Shaping an antibody Fv against ribosome-binding factor A

The target is ribosome-binding factor A from Spirochaetota, a bacterial protein that helps the small ribosomal subunit mature. The sequence used here may be one domain of it.

Target: MNSSLRRQRLNRLICIEISKLLQKDLKDPRFDGEFITITRAEIKDDQKNADVFFTVLDHKKKKKIAEAFNSASAFIMRRLADVIKIRYIPVLHFFYDHDLKEADRIVDIINKEAKG

Starting Fv: VH: QVQLKQSGPGLVQPSQSLSITCTVSGFSSTSLNVHWVRQSPGKGLEWLGLIGKDGLTKYSPAFISRLSISEDNSKSQVFFKMNSLQADDTAIYFCARPGGGVLSGAMDYWGQGTSVTVSS VL: DIVMTQSQKFMSTTVGDRVSITCKASQNINFLVAWYQQKPGQSPKLLIYSLDVRNTGVPDRFTGSGSGTDFTLTISNMQSEDLADYFCQQLLLRFPPTFGGGTKLEIK

In silico complex, binder last:
Amino acid sequence: MNSSLRRQRLNRLICIEISKLLQKDLKDPRFDGEFITITRAEIKDDQKNADVFFTVLDHKKKKKIAEAFNSASAFIMRRLADVIKIRYIPVLHFFYDHDLKEADRIVDIINKEAKG
Amino acid sequence: QVQLKQSGPGLVQPSQSLSITCTVSGFSSTSLNVHWVRQSPGKGLEWLGLIGKDGLTKYSPAFISRLSISEDNSKSQVFFKMNSLQADDTAIYFCARPGGGVLSGAMDYWGQGTSVTVSS
Amino acid sequence: DIVMTQSQKFMSTTVGDRVSITCKASQNINFLVAWYQQKPGQSPKLLIYSLDVRNTGVPDRFTGSGSGTDFTLTISNMQSEDLADYFCQQLLLRFPPTFGGGTKLEIK
């Protein structure tokens, strides 16, 4: 397997495992009741850092959710280490996924216009 | 243990309104996070709307003009109201909510359903 | 809307068989799929979420797999209590949330 395909598969695995942690292990009250999706991950060229991207249904909470992820980063990394079984889990940096925001904009406009 | 119990009449005349109350028990949060889904033989499961944290509401574009969802957190109740019912609104209406603290749209807890027939 | 398609509306099976129910999404939903079981007169029951995570109390014979647009619920060693309707659902926070049309398992 070439290194590009291996990196792509590892990025997908990181997304899946963080999504599972959100479902059952992350207890920060800022997550509670929020609809959050992990959309992609990108392991950096140094292989010591990874960017993880998310969306949240209530867009006004994107900063608060990013802060919650950053405060939980060390816990998430430890749980990934138990599951992924690679020598070094990269340091995780969480960002709102702005690329997906535009795709959802039309649905949000319809909801605002119909309910005013 | 979380339970959702539904109330409301099952027979509705055309052009009338449907009101269903979903009462959530066994849950200690200030947010009920309830979705509404209906099921009919011709269309299967259809998501209608939700009321979430901080009173956030979202509605399916197909139903938004005639659907209203509200809550009374002090009574652990969510209210579903749909106006101008027609025959093709005949379905079983469910309230449902996700499990756990973070919601991914998967519904772990379901009410018993309210069978609604629109006839005349 | 993301259309979830279960192309087989009915499947015949026997106790002890391995059954695979398929679901196809109209666009890439990564691994964000759930599966539900529904018996006559009952509410849906969540079996699997986030592709392959079994909900509490769901037997090991239920497994989820797939990626991207193609997803499969597999029941190994089919039991008589597994005769039900099965639905997939996309979890990719794009409204409205959508469900597959269902697959009913029947006895041969």

The site spans a helix carrying I16 and Q23, a loop and strand from F31 to T39, the L57 loop and the C-terminal helix. Binder residues are marked VH or VL, and unmarked residues are the target's. Numbering is sequential along each chain. All structures and binding effects here are predictions, not measurements. Each round is compared with the baseline, the best design so far.

Round 1. VH D54 forms a salt bridge with K61, VH V102 in CDR-H3 rests against L22, F31 and I36, and VL L91 grazes T37. Should VH D54Y/V102I with VL L91Y bind worse than the baseline?

Result: Yes, far worse in the prediction. The bridge goes, and VH I102 meets L22 and Q23 instead of F31 and I36. One extra carbon may spoil the fit, though either tyrosine could share the blame.

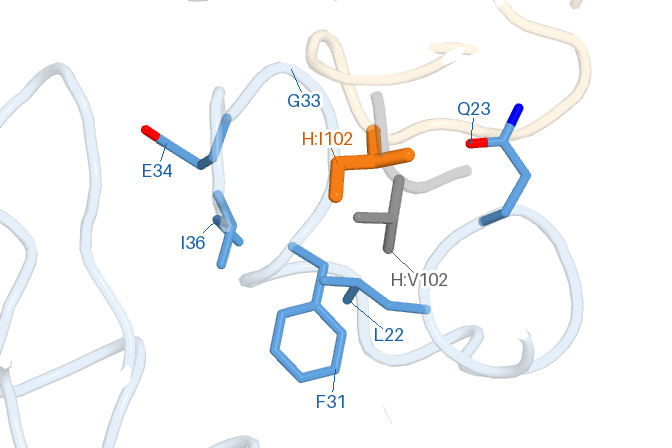
VH V102I near L22, F31 and I36, with the old side chain gray, the new one orange and target residues blue. Here and below, any dashes link polar atoms that lie close in one sampled model; the text goes by what most predictions agree on, which may be fewer bonds.

Round 2. VH N33 brushes G33, VH L50 covers F35 and L57, and VH V102 sits in its hydrophobic patch. Is VH N33D/L50S/V102L expected to bind less well?

Result: Yes, much weaker binding is predicted. No reliable pose emerges, so contacts cannot explain the loss.

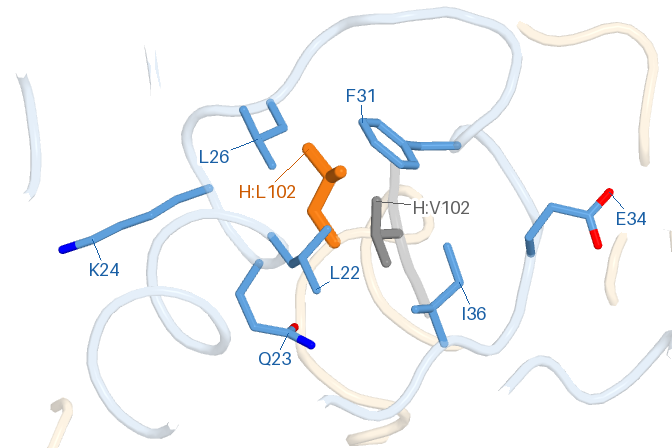
VH V102L, laid onto the earlier design's pose, near L22, F31 and I36.

Round 3. VH Y59 leans on K115 and hydrogen-bonds to N111 through its backbone, while VL S50 has no lasting contact. How would VH Y59W with VL S50R change the interaction?

Result: Little change is predicted, so the baseline stands. The backbone bond survives, and tryptophan adds packing on N111. VL R50 reaches S19 and Q23 as VL Y49 loses Q23, perhaps an even trade.

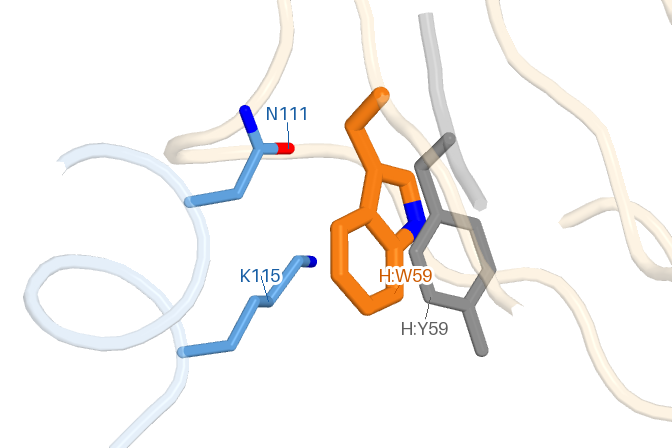
VH Y59W beside N111 and K115.

Round 4. VH S104 hydrogen-bonds to Q23, and VL R94 skims A103 and D104. Would dropping VH S104Q with VL R94K mean missing a better binder?

Result: No, predicted binding is about the same. Glutamine bonds to the S19 backbone instead, exchanging one polar link for another, and lysine stays as peripheral as arginine.

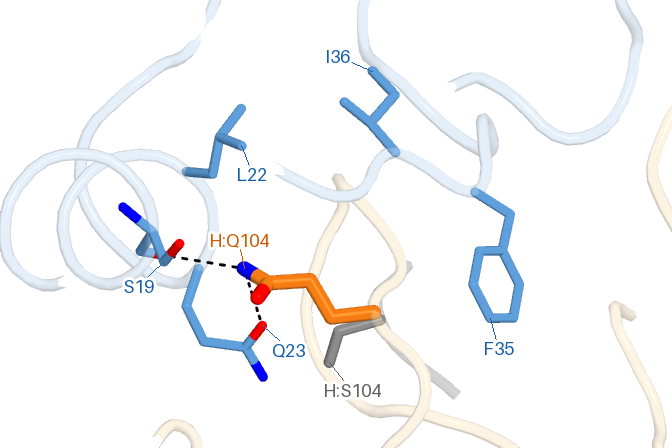
VH S104Q near S19 and Q23.

Round 5. VH D54 pairs with K61 but lies near acidic E34, VH G101 bonds backbone to backbone with G33, and VL L91 grazes T37. Should VH D54E/G101S with VL L91A bind worse?

Result: No, it is expected to bind about as well. Both the bridge and the backbone bond persist, and glutamate swaps one like-charged neighbor for another, D58. The lost touch on T37 seems to matter little.

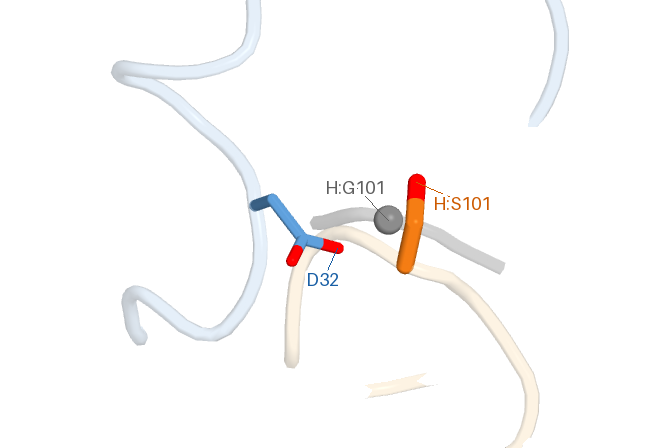
VH G101S beside D32.

Round 6. VH L50 spans F35 and L57, VH V102 nestles against L22, F31 and I36, and VL L92 makes no regular contact. Would one expect VH L50N/V102F with VL L92I to bind less well?

Result: Yes, a large loss is expected. VL I92 finds L100, but asparagine gives up L57 and phenylalanine only brushes Q23. The ring is probably too bulky for valine's place.

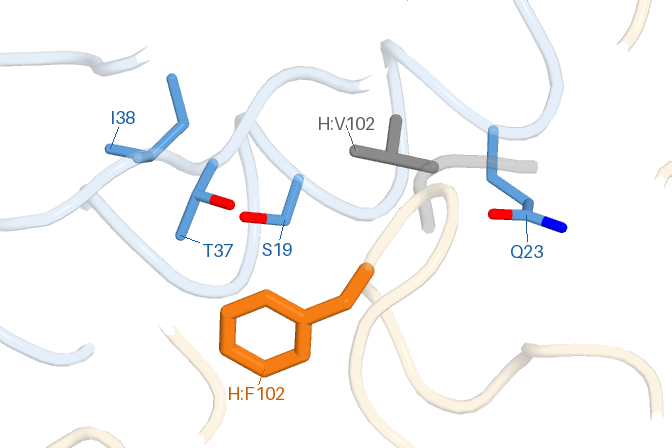
VH V102F, with the old binder laid onto the new pose, near S19, Q23 and T37.

Round 7. VH L50 and VH V102 still cover their two hydrophobic patches. How would VH L50Y/V102K change the interaction?

Result: It is predicted to weaken it. Tyrosine keeps F35 and L57, while lysine lies along L22 and F31 and bonds to the L26 backbone. However, VH G101 loses its bond to G33, and placing a charge among nonpolar side chains may be costly.

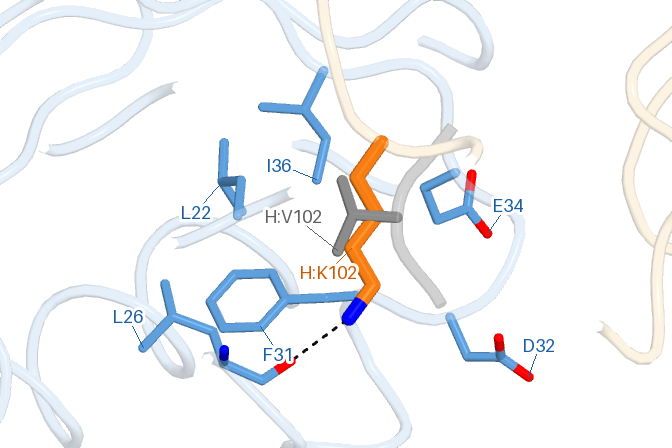
VH V102K near L22, L26, F31 and I36.

Round 8. VH L50 touches F35 and L57, and VH S104 bonds to Q23. Would discarding VH L50R/S104A mean missing a better binder?

Result: No, modelled binding falls sharply. Arginine keeps only L57, and alanine, lacking a hydroxyl, leaves Q23 for F35. The G33 bond from VH G101 also breaks. Even with VH V102 retained, disturbing these two positions together appears damaging.

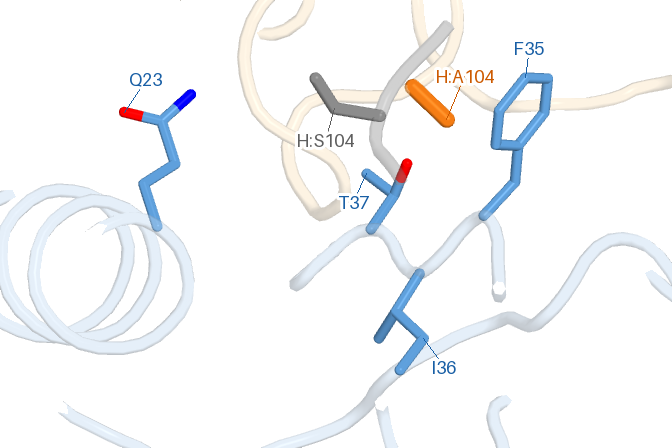
VH S104A near Q23, F35 and I36.

Round 9. VH S104 bonds to Q23, VL F31 in CDR-L1 rests on I16, and VL L51 has no stable contact. Should VH S104T with VL F31Y/L51A bind worse?

Result: No, it is predicted to bind better, and it becomes the baseline. Threonine packs against Q23, and alanine just reaches R12. VL Y31 spreads over R12, C15, I16 and I38 and hydrogen-bonds to the I38 backbone. Its hydroxyl plausibly anchors the ring between helix and strand, though the three replacements are not separated.

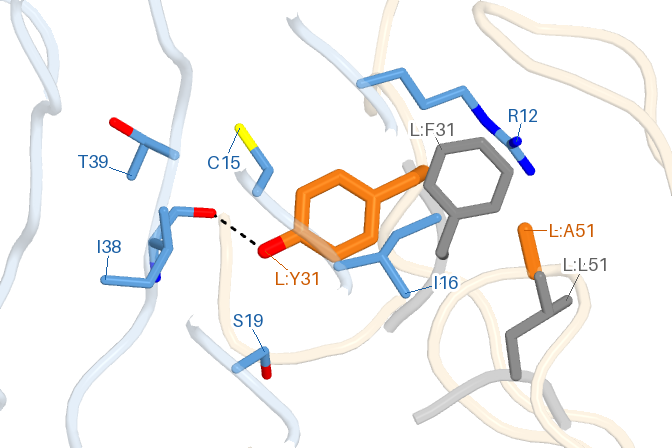
VL F31Y/L51A near R12, C15, I16 and I38.

Round 10. VH T104 and VL Y49 both press on Q23, the tyrosine also hydrogen-bonding to it, and VL L93 touches T39 and L100. Is VH T104V with VL Y49F/L93I expected to bind less well?

Result: Yes, weaker binding is predicted. Valine leaves Q23, phenylalanine scarcely reaches it, and isoleucine loses both partners. Two hydroxyls are gone, suggesting that the Q23 amide prefers polar company.

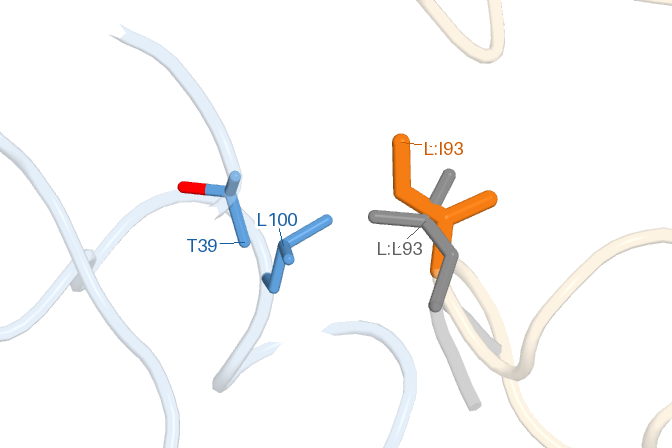
VL L93I near T39 and L100.

Round 11. VH D54 bridges to K61 while close to acidic E34 and D58, VH G99 has no steady partner, and VL D52 pairs with R12. How would VH D54G/G99E with VL D52P change the interaction?

Result: It is predicted to strengthen it, and all three carry forward. Glycine makes no contact, VH E99 forms a salt bridge with K24, and proline settles on I16. VH T30 and VH S31 gain bonds to D32. Two bridges are given up, but relief from repulsion and the new contacts may outweigh them.

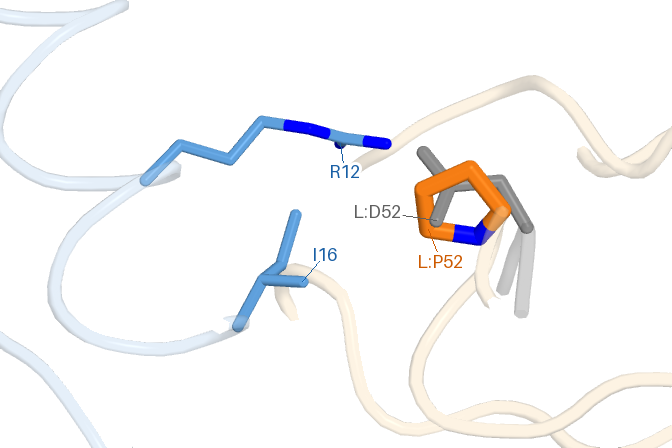
VL D52P near R12 and I16.

Round 12. VH V102 contacts L22, F31 and I36, while VH T104 now packs on L22 and Q23 and bonds to the latter. Would dropping VH V102S/T104S mean missing a better binder?

Result: No, predicted binding declines. VH S102 retains only F31, and VH S104 merely grazes I36. Each serine lacks its predecessor's branching, which probably leaves the surface around L22 underfilled.

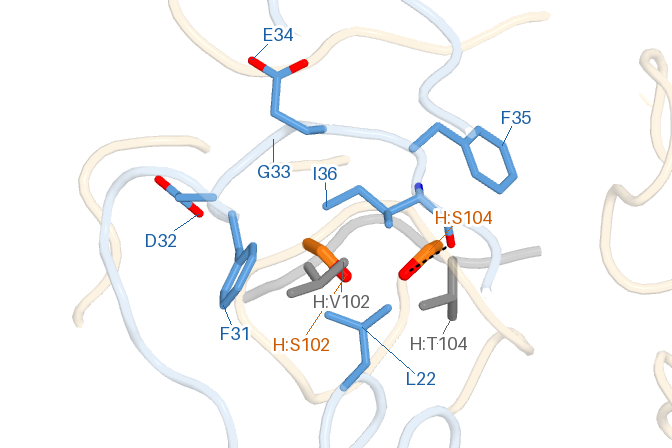
VH V102S/T104S near L22, F31 and I36.

Round 13. In this baseline, neither VL L92 nor VL L93 of CDR-L3 holds a steady contact. Should VL L92N/L93A bind worse?

Result: No, it is expected to bind better, and it takes over as the baseline. Asparagine lies against F35, and alanine brushes L100. Shedding two idle leucines may let the loop settle, but these modest contacts do not fully explain the gain.

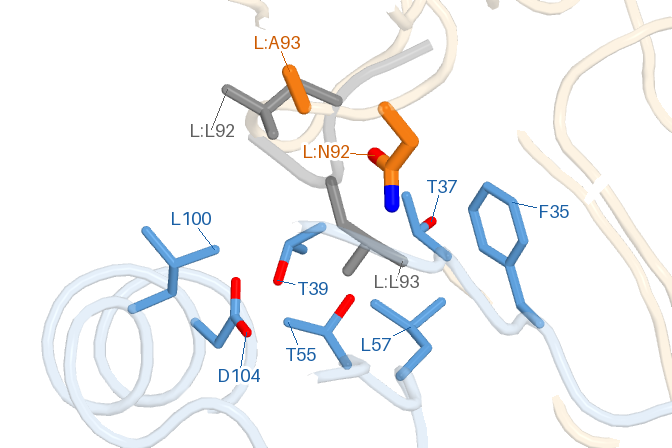
VL L92N/L93A near F35, T37 and L100.

Round 14. VH K53 lies along G33 and E34, near like-charged K61, and bonds to the P29 backbone. VH K58 touches L57 and bridges to D108, and VL R94 rests on L100. Would one expect VH K53D/K58T with VL R94W to bind less well?

Result: Yes, far weaker binding is predicted. Aspartate gains a bridge to K61 but loses P29 and sits near acidic E34. Threonine loses D108, tryptophan leaves L100, and the VH backbone bonds from Y59 to N111 and I64 to K115 vanish. The hold on the C-terminal helix seems to loosen.

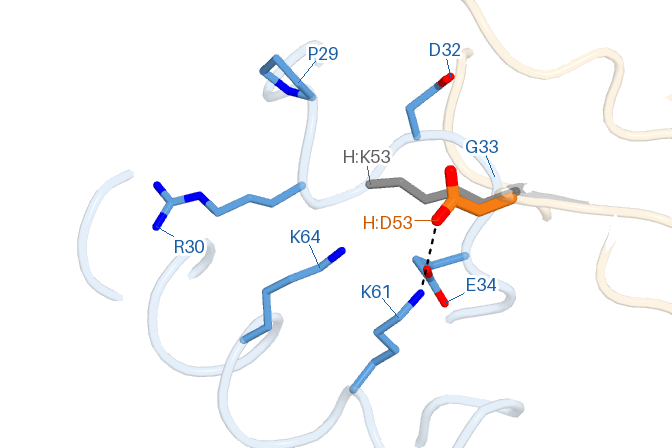
VH K53D near P29, E34 and K61.

Round 15. VH N33 brushes G33, while VL Y31 covers C15, I16, S19 and I38 and bonds to the I38 backbone. How would VH N33R with VL Y31W change the interaction?

Result: The prediction is a weaker one. Arginine bridges to D32, but VH T30 and VH S31 lose bonds to it. Tryptophan touches only R12 and C15, so the larger ring apparently cannot take tyrosine's seat.

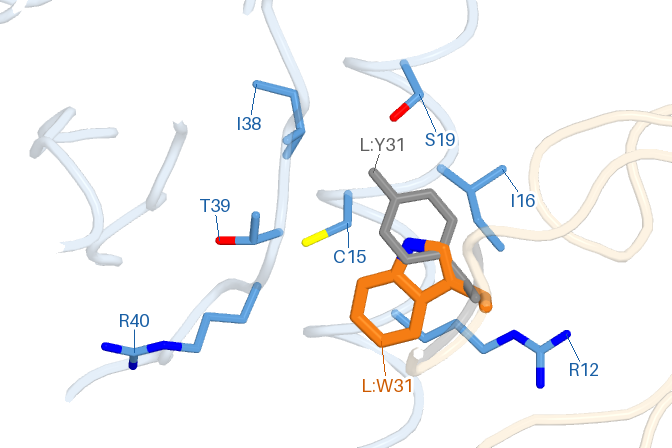
VL Y31W near R12, C15, I16 and I38.

Round 16. VH K58 pairs with D108, VH E99 pairs with K24, and VL Y31 links helix and strand. Would setting aside VH K58R/E99G with VL Y31F mean missing a better binder?

Result: No, computed binding drops. Both salt bridges disappear, even though arginine keeps the charge. Phenylalanine holds only C15, consistent with the hydroxyl positioning the ring, but the lost bridges could matter as much.

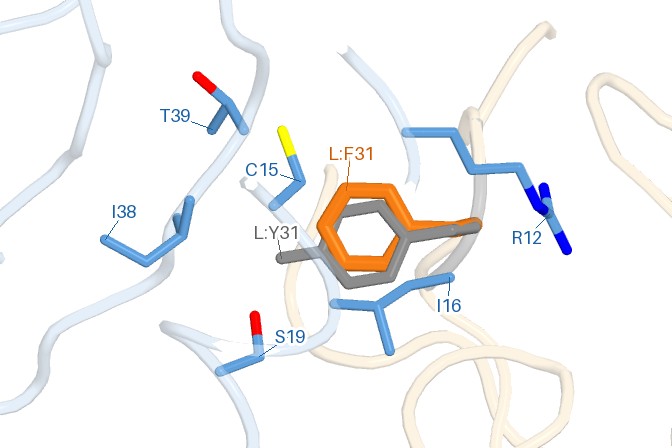
VL Y31F near C15, I16 and I38.

Round 17. VH G101 bonds to the G33 backbone, VL Y31 bonds to that of I38, and VL P52 sits on I16. Should VH G101R with VL Y31D/P52W bind worse?

Result: Yes, it is predicted to bind far worse. Arginine keeps the G33 bond and bridges to D32, aspartate bridges to R12, and tryptophan covers R12 and I16. These gains apparently cannot repay the loss of tyrosine's contacts and of bonds from VH T30 and VH S31 to D32.

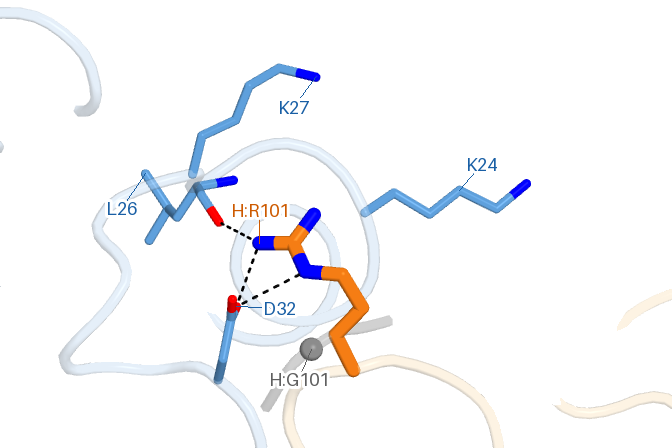
VH G101R near K24, L26 and D32.

The best design comes from round 13 and is predicted to bind far better than the start, with a confidently modelled interface. It carries VH D54G/G99E/S104T and VL F31Y/L51A/D52P/L92N/L93A.

Final Fv: VH: QVQLKQSGPGLVQPSQSLSITCTVSGFSSTSLNVHWVRQSPGKGLEWLGLIGKGGLTKYSPAFISRLSISEDNSKSQVFFKMNSLQADDTAIYFCARPEGGVLTGAMDYWGQGTSVTVSS VL: DIVMTQSQKFMSTTVGDRVSITCKASQNINYLVAWYQQKPGQSPKLLIYSAPVRNTGVPDRFTGSGSGTDFTLTISNMQSEDLADYFCQQLNARFPPTFGGGTKLEIK

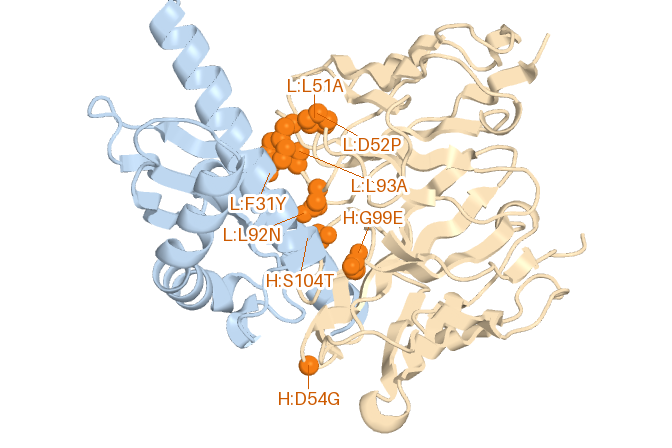
The final complex, with the target pale blue, the binder pale orange and side chains that differ from the start as orange spheres.

What does this target want? Because replacements came in groups, each preference is an inference. The predictions favor a compact valine at VH 102 against L22, F31 and I36, and leucine at VH 50 over F35 and L57; every variant altering either fares worse. They favor tyrosine at VL 31, packing on the helix while bonding to the I38 backbone, and hydroxyl-bearing VH T104 and VL Y49 around Q23.

Charge appears most useful in glutamate at VH 99 facing K24 and lysine at VH 58 facing D108. The favored design also has glycine at VH 54, proline at VL 52 and smaller side chains at VL 92 and 93. The predictions argue against adding bulk or charge to the two hydrophobic patches, and against buying new salt bridges at the expense of good packing or the hydrogen bonds to the D32–G33 loop and the C-terminal helix.